Designing a minibinder against Thermicanus HypA

The target was a protein from Thermicanus annotated as the hydrogenase maturation factor HypA. The site lay mostly along its N-terminal helical region, with a neighbouring patch of strand and loop from further down the chain.

Target sequence: MNRREFLRELKKSLIDTVKEVSLPFLEEDAKKIEETIDRLIGVTWVSTGIRGKLEGEHVESVRLGKKEFFLYKKNKEETRGVENRCPQCGSLLHYLSYQRRLKCLSCDKDFHLDTEEGELRLTSAPMKQEEEIWFIGVKKDA

Starting minibinder, 78 residues: SSEKMIRAIIKRIKRRQSWLKALIKDDDDDDDDGFYSLEELMRAHRAHVKFMIFFMIRYFPDHRRELERLLRDLDIDD

Here is the predicted structure of the unmutated complex.
């Protein structure tokens, strides 16, 4: 079990317990529980403005304030986002669509979107969809 | 019954605590992409345990002393 799986199971455990004990249980209550946990960790959910389905091989670029993110699906299942900046030198990244890789040309390092592996060490942010709008998780301290 | 439900919830809490201890012991989790720190997960777990116990006390006041003892026994320090 990895750290993301632990947090997912923690949220699920809390929600399930409230449902078992508290009748009635509202969908808004589950949302508040998740938001409380996210706030304790320091995660803020920022709307991307993108609606609807992200296709499995599509890579979307979105600007959120002064930052730009690439949005993609890892292994056709989980939607992820990474900032369009090399963590070592700060250069903008180049998307190699045929290879599904992001590359920092200055450092000559790359990051493969399907595996999230490579010499370019990007920290992928979590994504969620509420009311068909995609949100990206952003940490204030990172 | 209320006792059966409380025991199930306590087992759930202890299971999560064991998983967190395993994560802390295994610093070399290759699937960790660095977005969540172990300290953040410990903080979330501590809040989860406190919430669950206070929540159970609210709905099962006859078990208050047992639940308060459990909170002390499960006290998770930094």
């Amino acid at each position: 079990m990895n750290r993301r799986e632990f947090l997912r199971e923690l949220k699920k455990s809390l929600i399930d317990t409230v449902k078992e004990v508290s009748l009635p249980f509202l969908e808004e209550d589950a949302k508040k529980i998740e938001e409380t946990i996210d706030r304790l960790i320091g995660v803020t959910w920022v709307s991307t403005g993108i609606r609807g389905k992200l296709e499995g091989e599509h890579v979307e670029s979105v600007r959120l304030g002064k930052k730009e993110f690439f949005l993609y699906k890892k292994n056709k299942e989980e939607t992820r986002g990474v900032e369009n900046r090399c963590p070592q030198c700060g250069s903008l990244l180049h998307y190699l669509s045929y290879q599904r890789r992001l590359k920092c040309l200055s450092c000559d390092k790359d990051f493969h979107l399907d595996t999230e592996e490579g010499e370019l060490r990007l920290t992928s942010a979590p994504m969620k969809q509420e009311e068909e709008i995609w949100f990206i998780g952003v940490k204030k301290d990172a | 019954s209320s006792e059966k439900m409380i025991r199930a919830i306590i087992k759930r809490i202890k299971r999560r605590q064991s998983w967190l201890k395993a994560l802390i012991k295994d610093d070399d989790d290759d699937d960790d992409d660095g977005f969540y720190s172990l300290e953040e997960l410990m903080r979330a777990h501590r809040a989860h345990v406190k919430f669950m116990i206070f929540f159970m006390i609210r709905y099962f006041p006859d078990h208050r002393r047992e639940l308060e003892r459990l909170l002390r026994d499960l006290d998770i320090d930094d």

The binder's first helix ran along the target from M1 to V21. Its second helix faced a hydrophobic stripe that included the target's F6, L7, L10, L14, V18 and V21. The acidic loop between these helices met the target's R3 and R4 and reached the strands around A125 and K139. All structures and effects on binding described here were computed, and none was measured. Each trial made one or more swaps in the binder and was compared with the best design so far.

Trial 1, F35Y/F55Q, was predicted to weaken binding severely. The binder's loop residue F35 had rested against the target's V43, T123, A125, P126 and K139, while F55 in the second helix had covered the target's V18 and V21. The variant could not be placed with confidence. Both swaps brought polar groups to largely nonpolar contacts, so either could have been responsible.

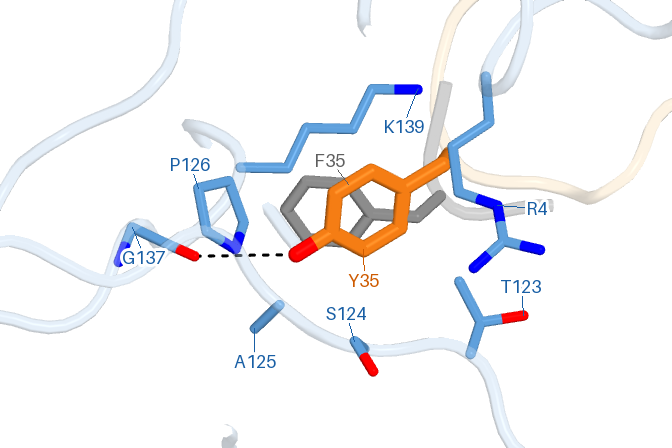
F35Y near the target's T123, A125, P126 and K139, with the old side chain in gray, the new one in orange and target residues in blue. These views use one predicted model apiece and draw its polar contacts as dashes; only those that persist from model to model count as bonds in the text.

Trial 2 combined D33E/E40W/H48L, and predicted binding fell sharply. In the binder's loop, D33 had formed a salt bridge with the target's R4. In its second helix, E40 had paired with the target's K139, and H48 had lain against the target's L10 and L14. Tryptophan cannot keep a salt bridge, but with no reliable pose the loss could not be traced to one swap.

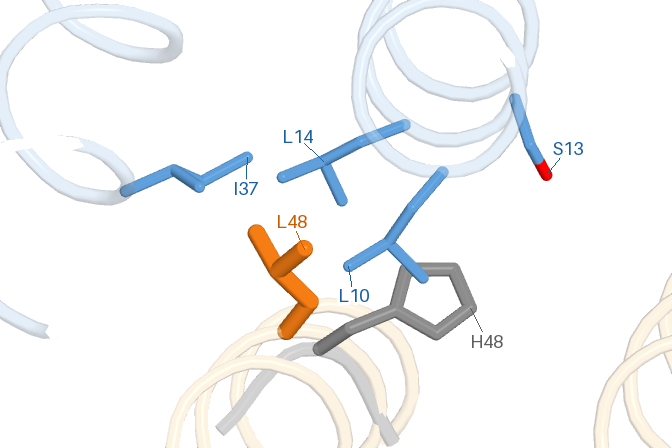
H48L laid onto the earlier design's pose, beside the target's L10, S13 and L14.

Trial 3, F55L alone, was predicted to strengthen binding. Leucine kept the phenylalanine's contacts with the target's V18 and V21 and added T17, while the binder's H48 gained a hydrogen bond to the target's S13. A smaller, branched hydrophobic side chain probably let the second helix settle better against the target. This became the best design so far.

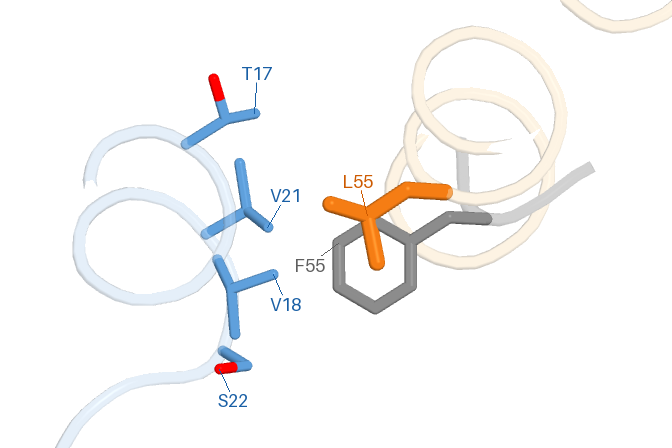
F55L among the target's T17, V18, V21 and S22.

In trial 4, D33Q left predicted binding essentially unchanged. The loop aspartate's salt bridge to the target's R4 disappeared, and glutamine found no lasting partner. That charge pair apparently contributed little at this stage, perhaps because water competes well for such groups. The swap was not kept.

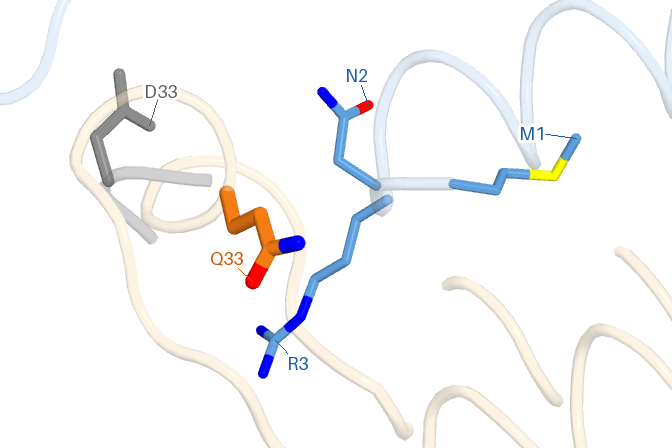
D33Q near the target's M1, N2 and R3, with the old binder laid onto the new pose.

Trial 5 made W19Y/D29L/R43N and was predicted to weaken binding. W19 in the binder's first helix had spanned the target's M1, F6 and E9, whereas tyrosine only grazed M1. In the loop, L29 traded a salt bridge with the target's R3 for packing against M1 and F6. In the second helix, N43 lost the arginine's hydrogen bond to the backbone of the target's L40. The leucine's new contacts seemingly did not repay these losses.

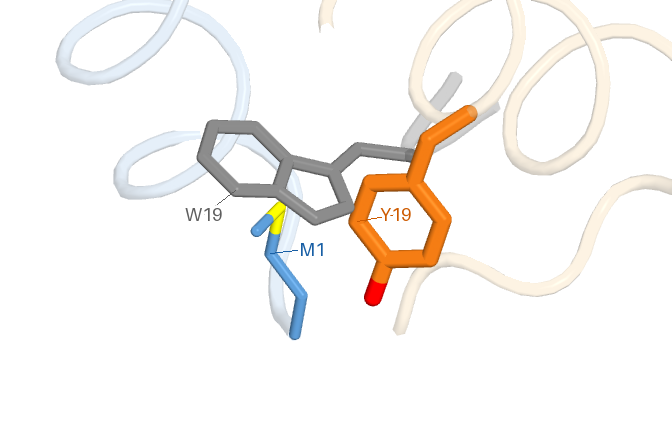
W19Y beside the target's M1, with the old binder laid onto the new pose.

With I9Q/D30Q/D33L in trial 6, predicted binding declined. Q9 in the binder's first helix kept the isoleucine's packing on the target's T17 and added hydrogen bonds to T17 and E20. Loop position 30 had no regular contact before or after, and L33 left the target's R4 for R121 and T123. Meanwhile the binder's H48 lost its bond to the target's S13, and the binder's M52 came off the target's L14. Poorer seating of the second helix may have outweighed the new bonds.

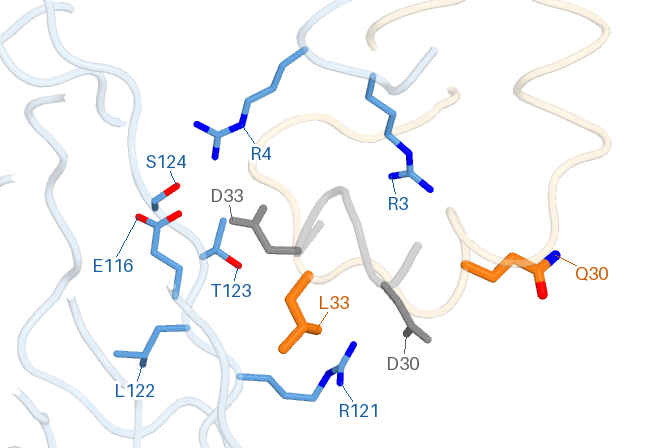
D33L and D30Q near the target's R3, R4, R121 and T123.

Trial 7, S37R/F60L, was predicted to weaken binding. The binder's S37, just before the second helix, had brushed the target's R3, and arginine held no contact there. F60, just after that helix, had lain on the target's V21, but leucine met the target's I41 in a different overall pose. A positive charge near the target's R3 could be unfavourable, though the changed pose made the two swaps hard to separate.

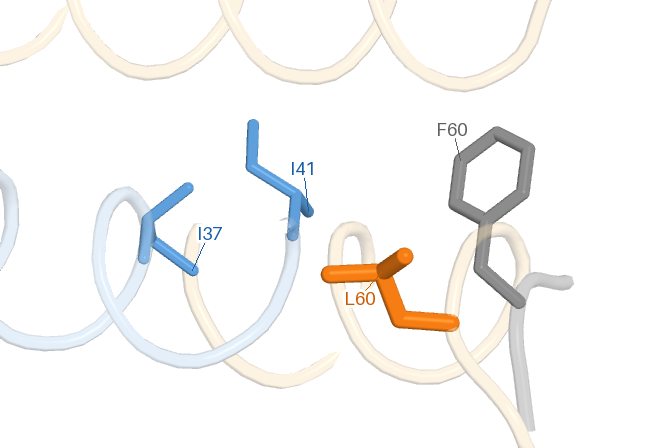
F60L near the target's I37 and I41, with the old binder laid onto the new pose.

For trial 8, L41F/Y59E, the prediction was much weaker binding. L41, early in the binder's second helix, had fitted among the target's R3, F6 and L7, and Y59 at the far end had covered the target's V21 and S22. No dependable pose emerged. A ring may have crowded the leucine's place, or a carboxylate may have been unwelcome near the target's V21 and acidic E20.

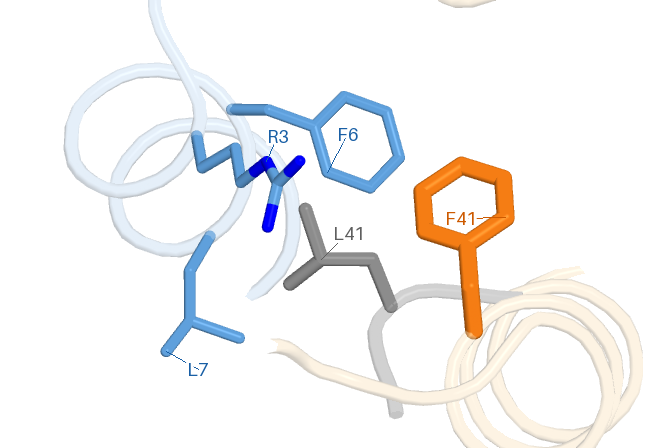
L41F laid onto the earlier design's pose, among the target's R3, F6 and L7.

Trial 9 introduced H45F/H48I/E66R, with a large predicted loss of binding. On the binder's second helix, H45 had touched the target's F6, and H48 had combined packing on the target's L10 and L14 with its bond to S13. E66 in the third helix had no persistent contact. The variant's placement was uncertain, as in trial 2, where H48 was also replaced by an aliphatic residue. Histidine may suit this boundary between polar and nonpolar surface, though neither trial changed it alone.

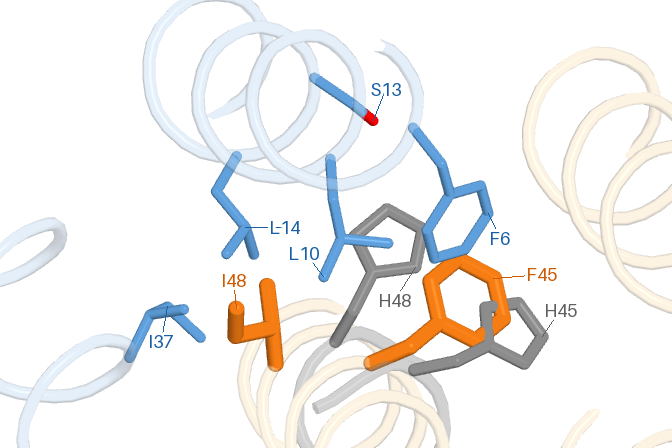
H48I and H45F laid onto the earlier design's pose, near the target's F6, L10, S13 and L14.

Trial 10, R16G/W19E/L55E, was predicted to weaken binding greatly. The binder's R16 had paired with the target's E9, W19 had covered the target's M1, F6 and E9, and L55 had sat on the target's T17, V18 and V21. There was no trustworthy pose to inspect. Charging two hydrophobic contacts was probably costly, and glycine may also have loosened the first helix.

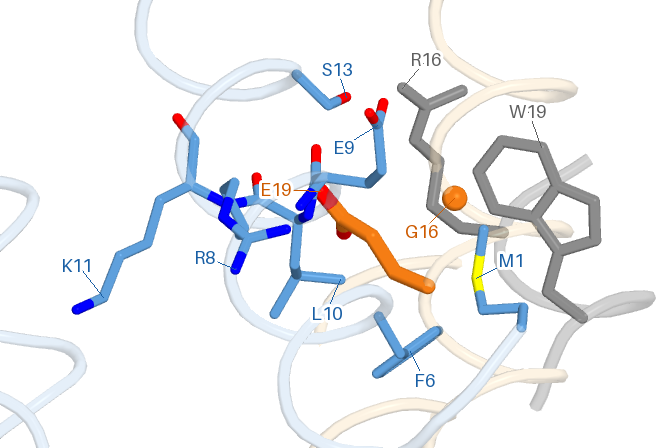
R16G and W19E laid onto the earlier design's pose, near the target's M1, F6, E9 and S13.

In trial 11, L20I/F51L brought a steep drop in predicted binding. Position 20 in the binder's first helix still touched the target's F6. In the second helix, F51 had bridged the target's L14 and V18, whereas leucine met the target's L14 and I33, and the binder's M52 lost its contact with L14. Packing around the target's L14 may be sensitive to shape, but these modest changes did not fully explain so large a drop.

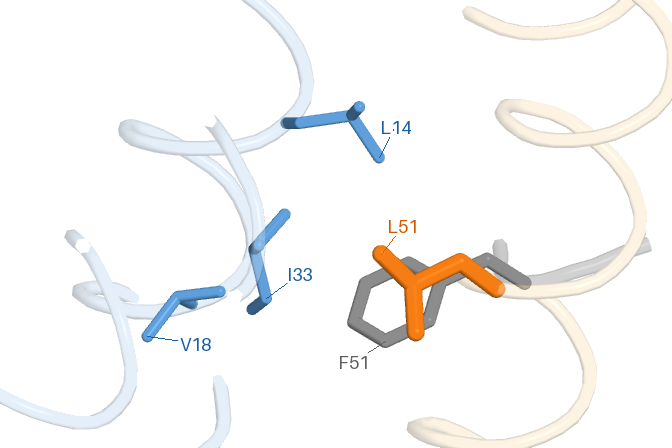
F51L beside the target's L14, V18 and I33.

Trial 12, I9G/R12K, made no appreciable difference to predicted binding. Both positions lay on the binder's first helix. Glycine gave up the isoleucine's contact with the target's T17. Lysine lost the arginine's packing on the target's S13 but kept its hydrogen bond to T17 and salt bridge to E20, suggesting that either basic side chain could serve. The best design so far stayed as it was.

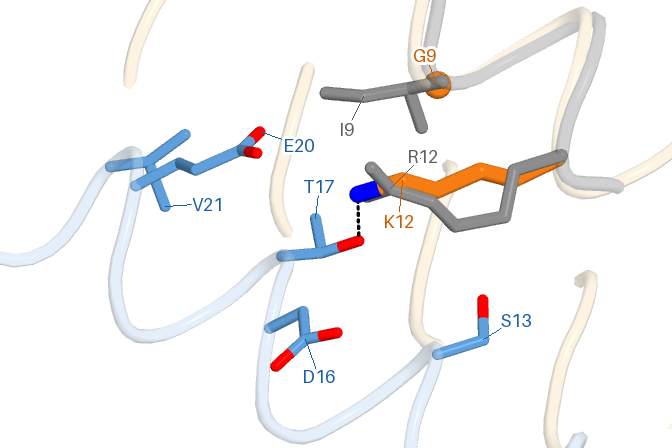
R12K and I9G facing the target's S13, T17, E20 and V21.

Trial 13 made F35Y/M52L/L55M, and binding was predicted to weaken drastically. The binder's F35 had lain in the patch around the target's P126, G137 and K139, while M52 and L55 had together covered the target's L14, T17, V18 and V21. As in trial 1, a variant carrying F35Y gave no credible pose. The patch may have no room for a hydroxyl, but the two helix swaps could also have spoiled the fit.

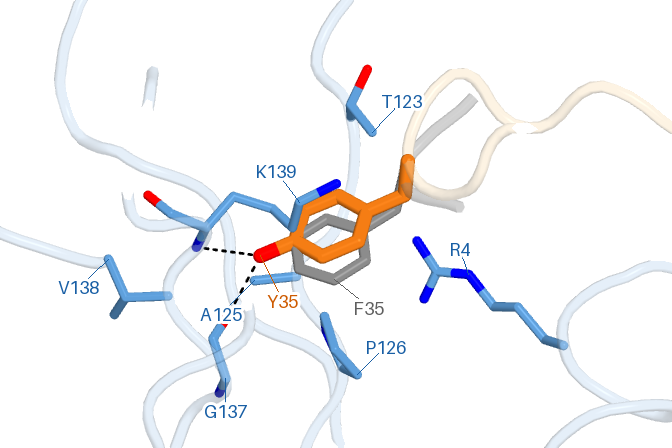
F35Y among the target's A125, P126, G137, V138 and K139.

Trial 14, R16N/D32G/S37T, was predicted to strengthen binding. In the binder's first helix, R16 had formed a salt bridge with the target's E9 and leaned on S13, while asparagine hydrogen-bonded to S13 instead. In the loop, G32 dropped a marginal contact with the target's R4, and T37 skimmed the target's K139 as well as R3. The binder's R12 also stopped packing on the target's S13. A shorter polar residue or a more pliable loop might have helped, but the contacts gave no clear answer. All three swaps were carried forward.

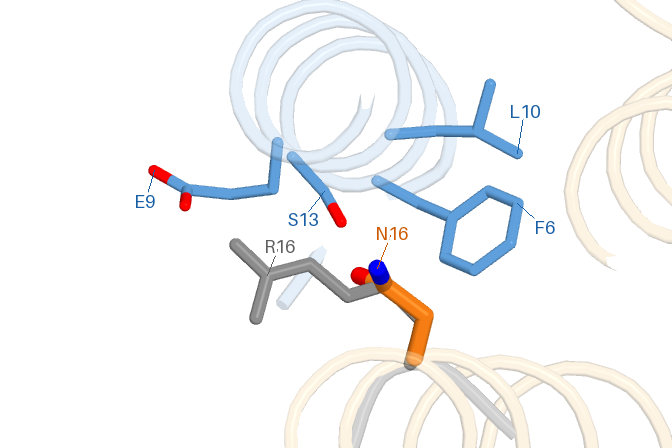
R16N beside the target's F6, E9, L10 and S13.

Trial 15, E40D/Y59N, raised predicted binding. At the start of the binder's second helix, aspartate kept the glutamate's packing on the target's I41 and its salt bridge to K139. At the other end, N59 stayed on the target's V21 but lost the tyrosine's packing and hydrogen bond with S22. The binder's L23 gained the target's M1, and the binder's D33 gained packing and a backbone hydrogen bond with the target's R3. In exchange, the binder's R43 lost its bond to the target's L40, and the binder's A44 left the target's I41. The binder seemed to have settled toward the target's N-terminus, and this variant became the best design so far.

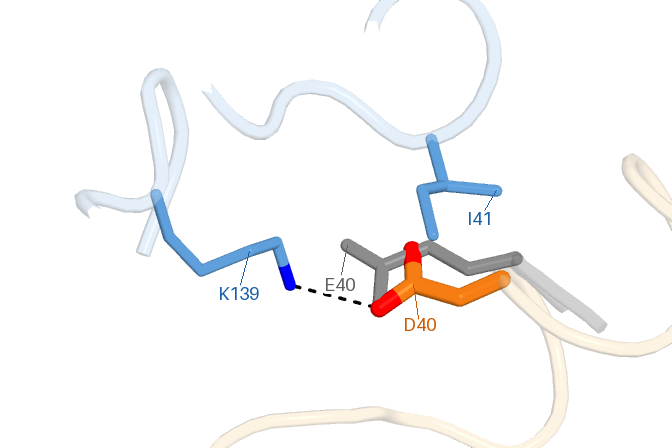
E40D next to the target's I41 and K139.

Trial 16, D40E/H45Y, was predicted to weaken binding. The binder's E40 still met the target's I41 and K139, and Y45 packed on the target's F6 and L10, which histidine had only skirted. The binder's N16 also engaged the target's L10 and S13. However, the binder's L23 lost the target's M1, and its D33 and H48 lost their hydrogen bonds to the target's R3 and S13. Fuller local packing apparently did not compensate.

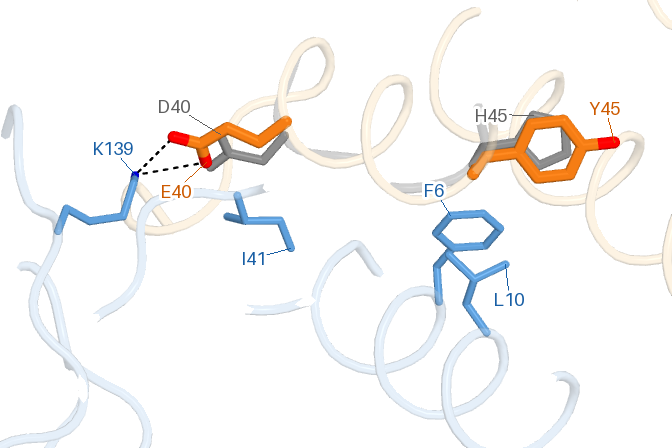
D40E and H45Y with the target's F6, L10, I41 and K139.

Predicted binding fell with W19Q/M52Q in trial 17. The binder's Q19 retained the target's M1 and F6 but lost E9, while Q52 kept the methionine's contacts with the target's L14 and T17 and added a hydrogen bond to T17. Despite gains at the binder's N16 and A47, its L23, D33 and H48 suffered the same losses as in trial 16. Glutamine could reach these surfaces, but probably covered them less favourably than the hydrophobic side chains had.

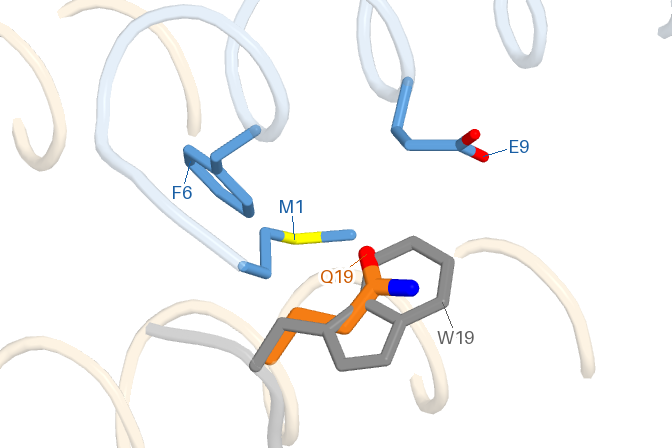
W19Q against the target's M1, F6 and E9.

Trial 18, D40E alone, was predicted to weaken binding. Glutamate kept the contact with the target's I41 and the salt bridge to K139, added packing on K139, and let the binder's R43 regain its bond to the target's L40. Yet the binder's L23 lost the target's M1, and the binder's D33 lost its backbone bond to the target's R3. One extra methylene probably shifted the binder away from those contacts, which suggests that E40D contributed to the gain in trial 15.

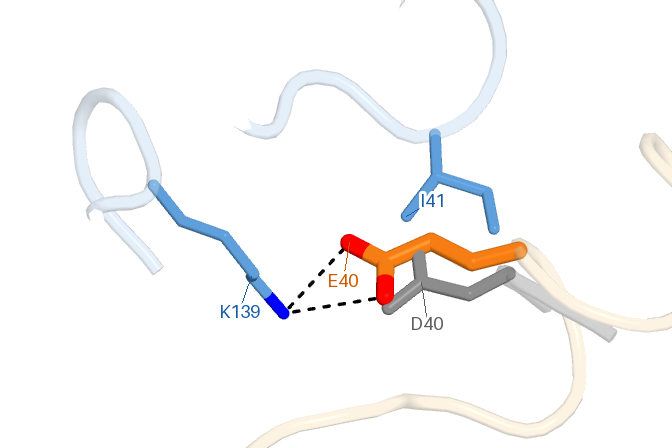
D40E beside the target's I41 and K139.

The best design overall came from trial 15 and carried R16N/D32G/S37T/E40D/F55L/Y59N. Its interface was modelled with confidence, and it was predicted to bind far more strongly than the starting design.

Final minibinder: SSEKMIRAIIKRIKRNQSWLKALIKDDDDDDGDGFYTLEDLMRAHRAHVKFMIFLMIRNFPDHRRELERLLRDLDIDD

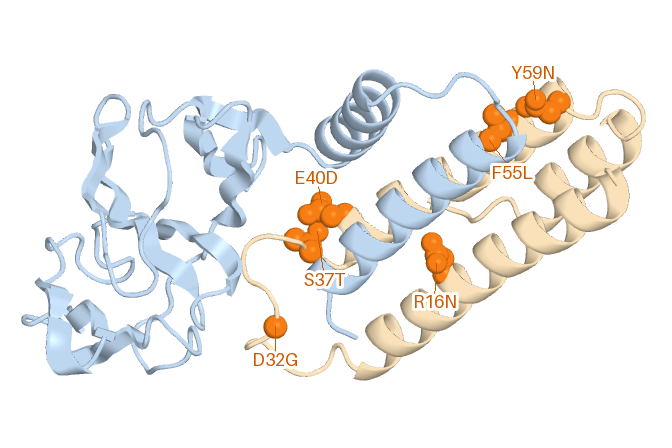
The final complex, with the target in pale blue, the binder in pale orange and side chains that differ from the start as orange spheres.

The predictions favoured close-fitting hydrophobic cover along the target's helical stripe. The binder's W19, L20, L23 and L41 surrounded the target's F6, its F51 and M52 lay on the target's L14, and its L55 covered the target's T17, V18 and V21. From the loop, the binder's F35 occupied the strand patch and Y36 met the target's L7 and I41. Single swaps gave the clearest preferences: leucine over phenylalanine at binder position 55, and aspartate over glutamate at position 40, opposite the target's K139.

Among the other polar contacts, the predictions favoured keeping the binder's H48 beside the target's S13, and accepted arginine or lysine at binder position 12, opposite the target's E20. The salt bridges to the target's R4 and E9 appeared dispensable. On evidence from combined swaps only, the changes to avoid were tyrosine at binder position 35, aliphatic residues at 48, smaller side chains at 19 or 51, a ring at 41, and polar or charged residues at 55. An added hydrogen bond or contact was a poor guide to predicted binding when packing elsewhere was lost.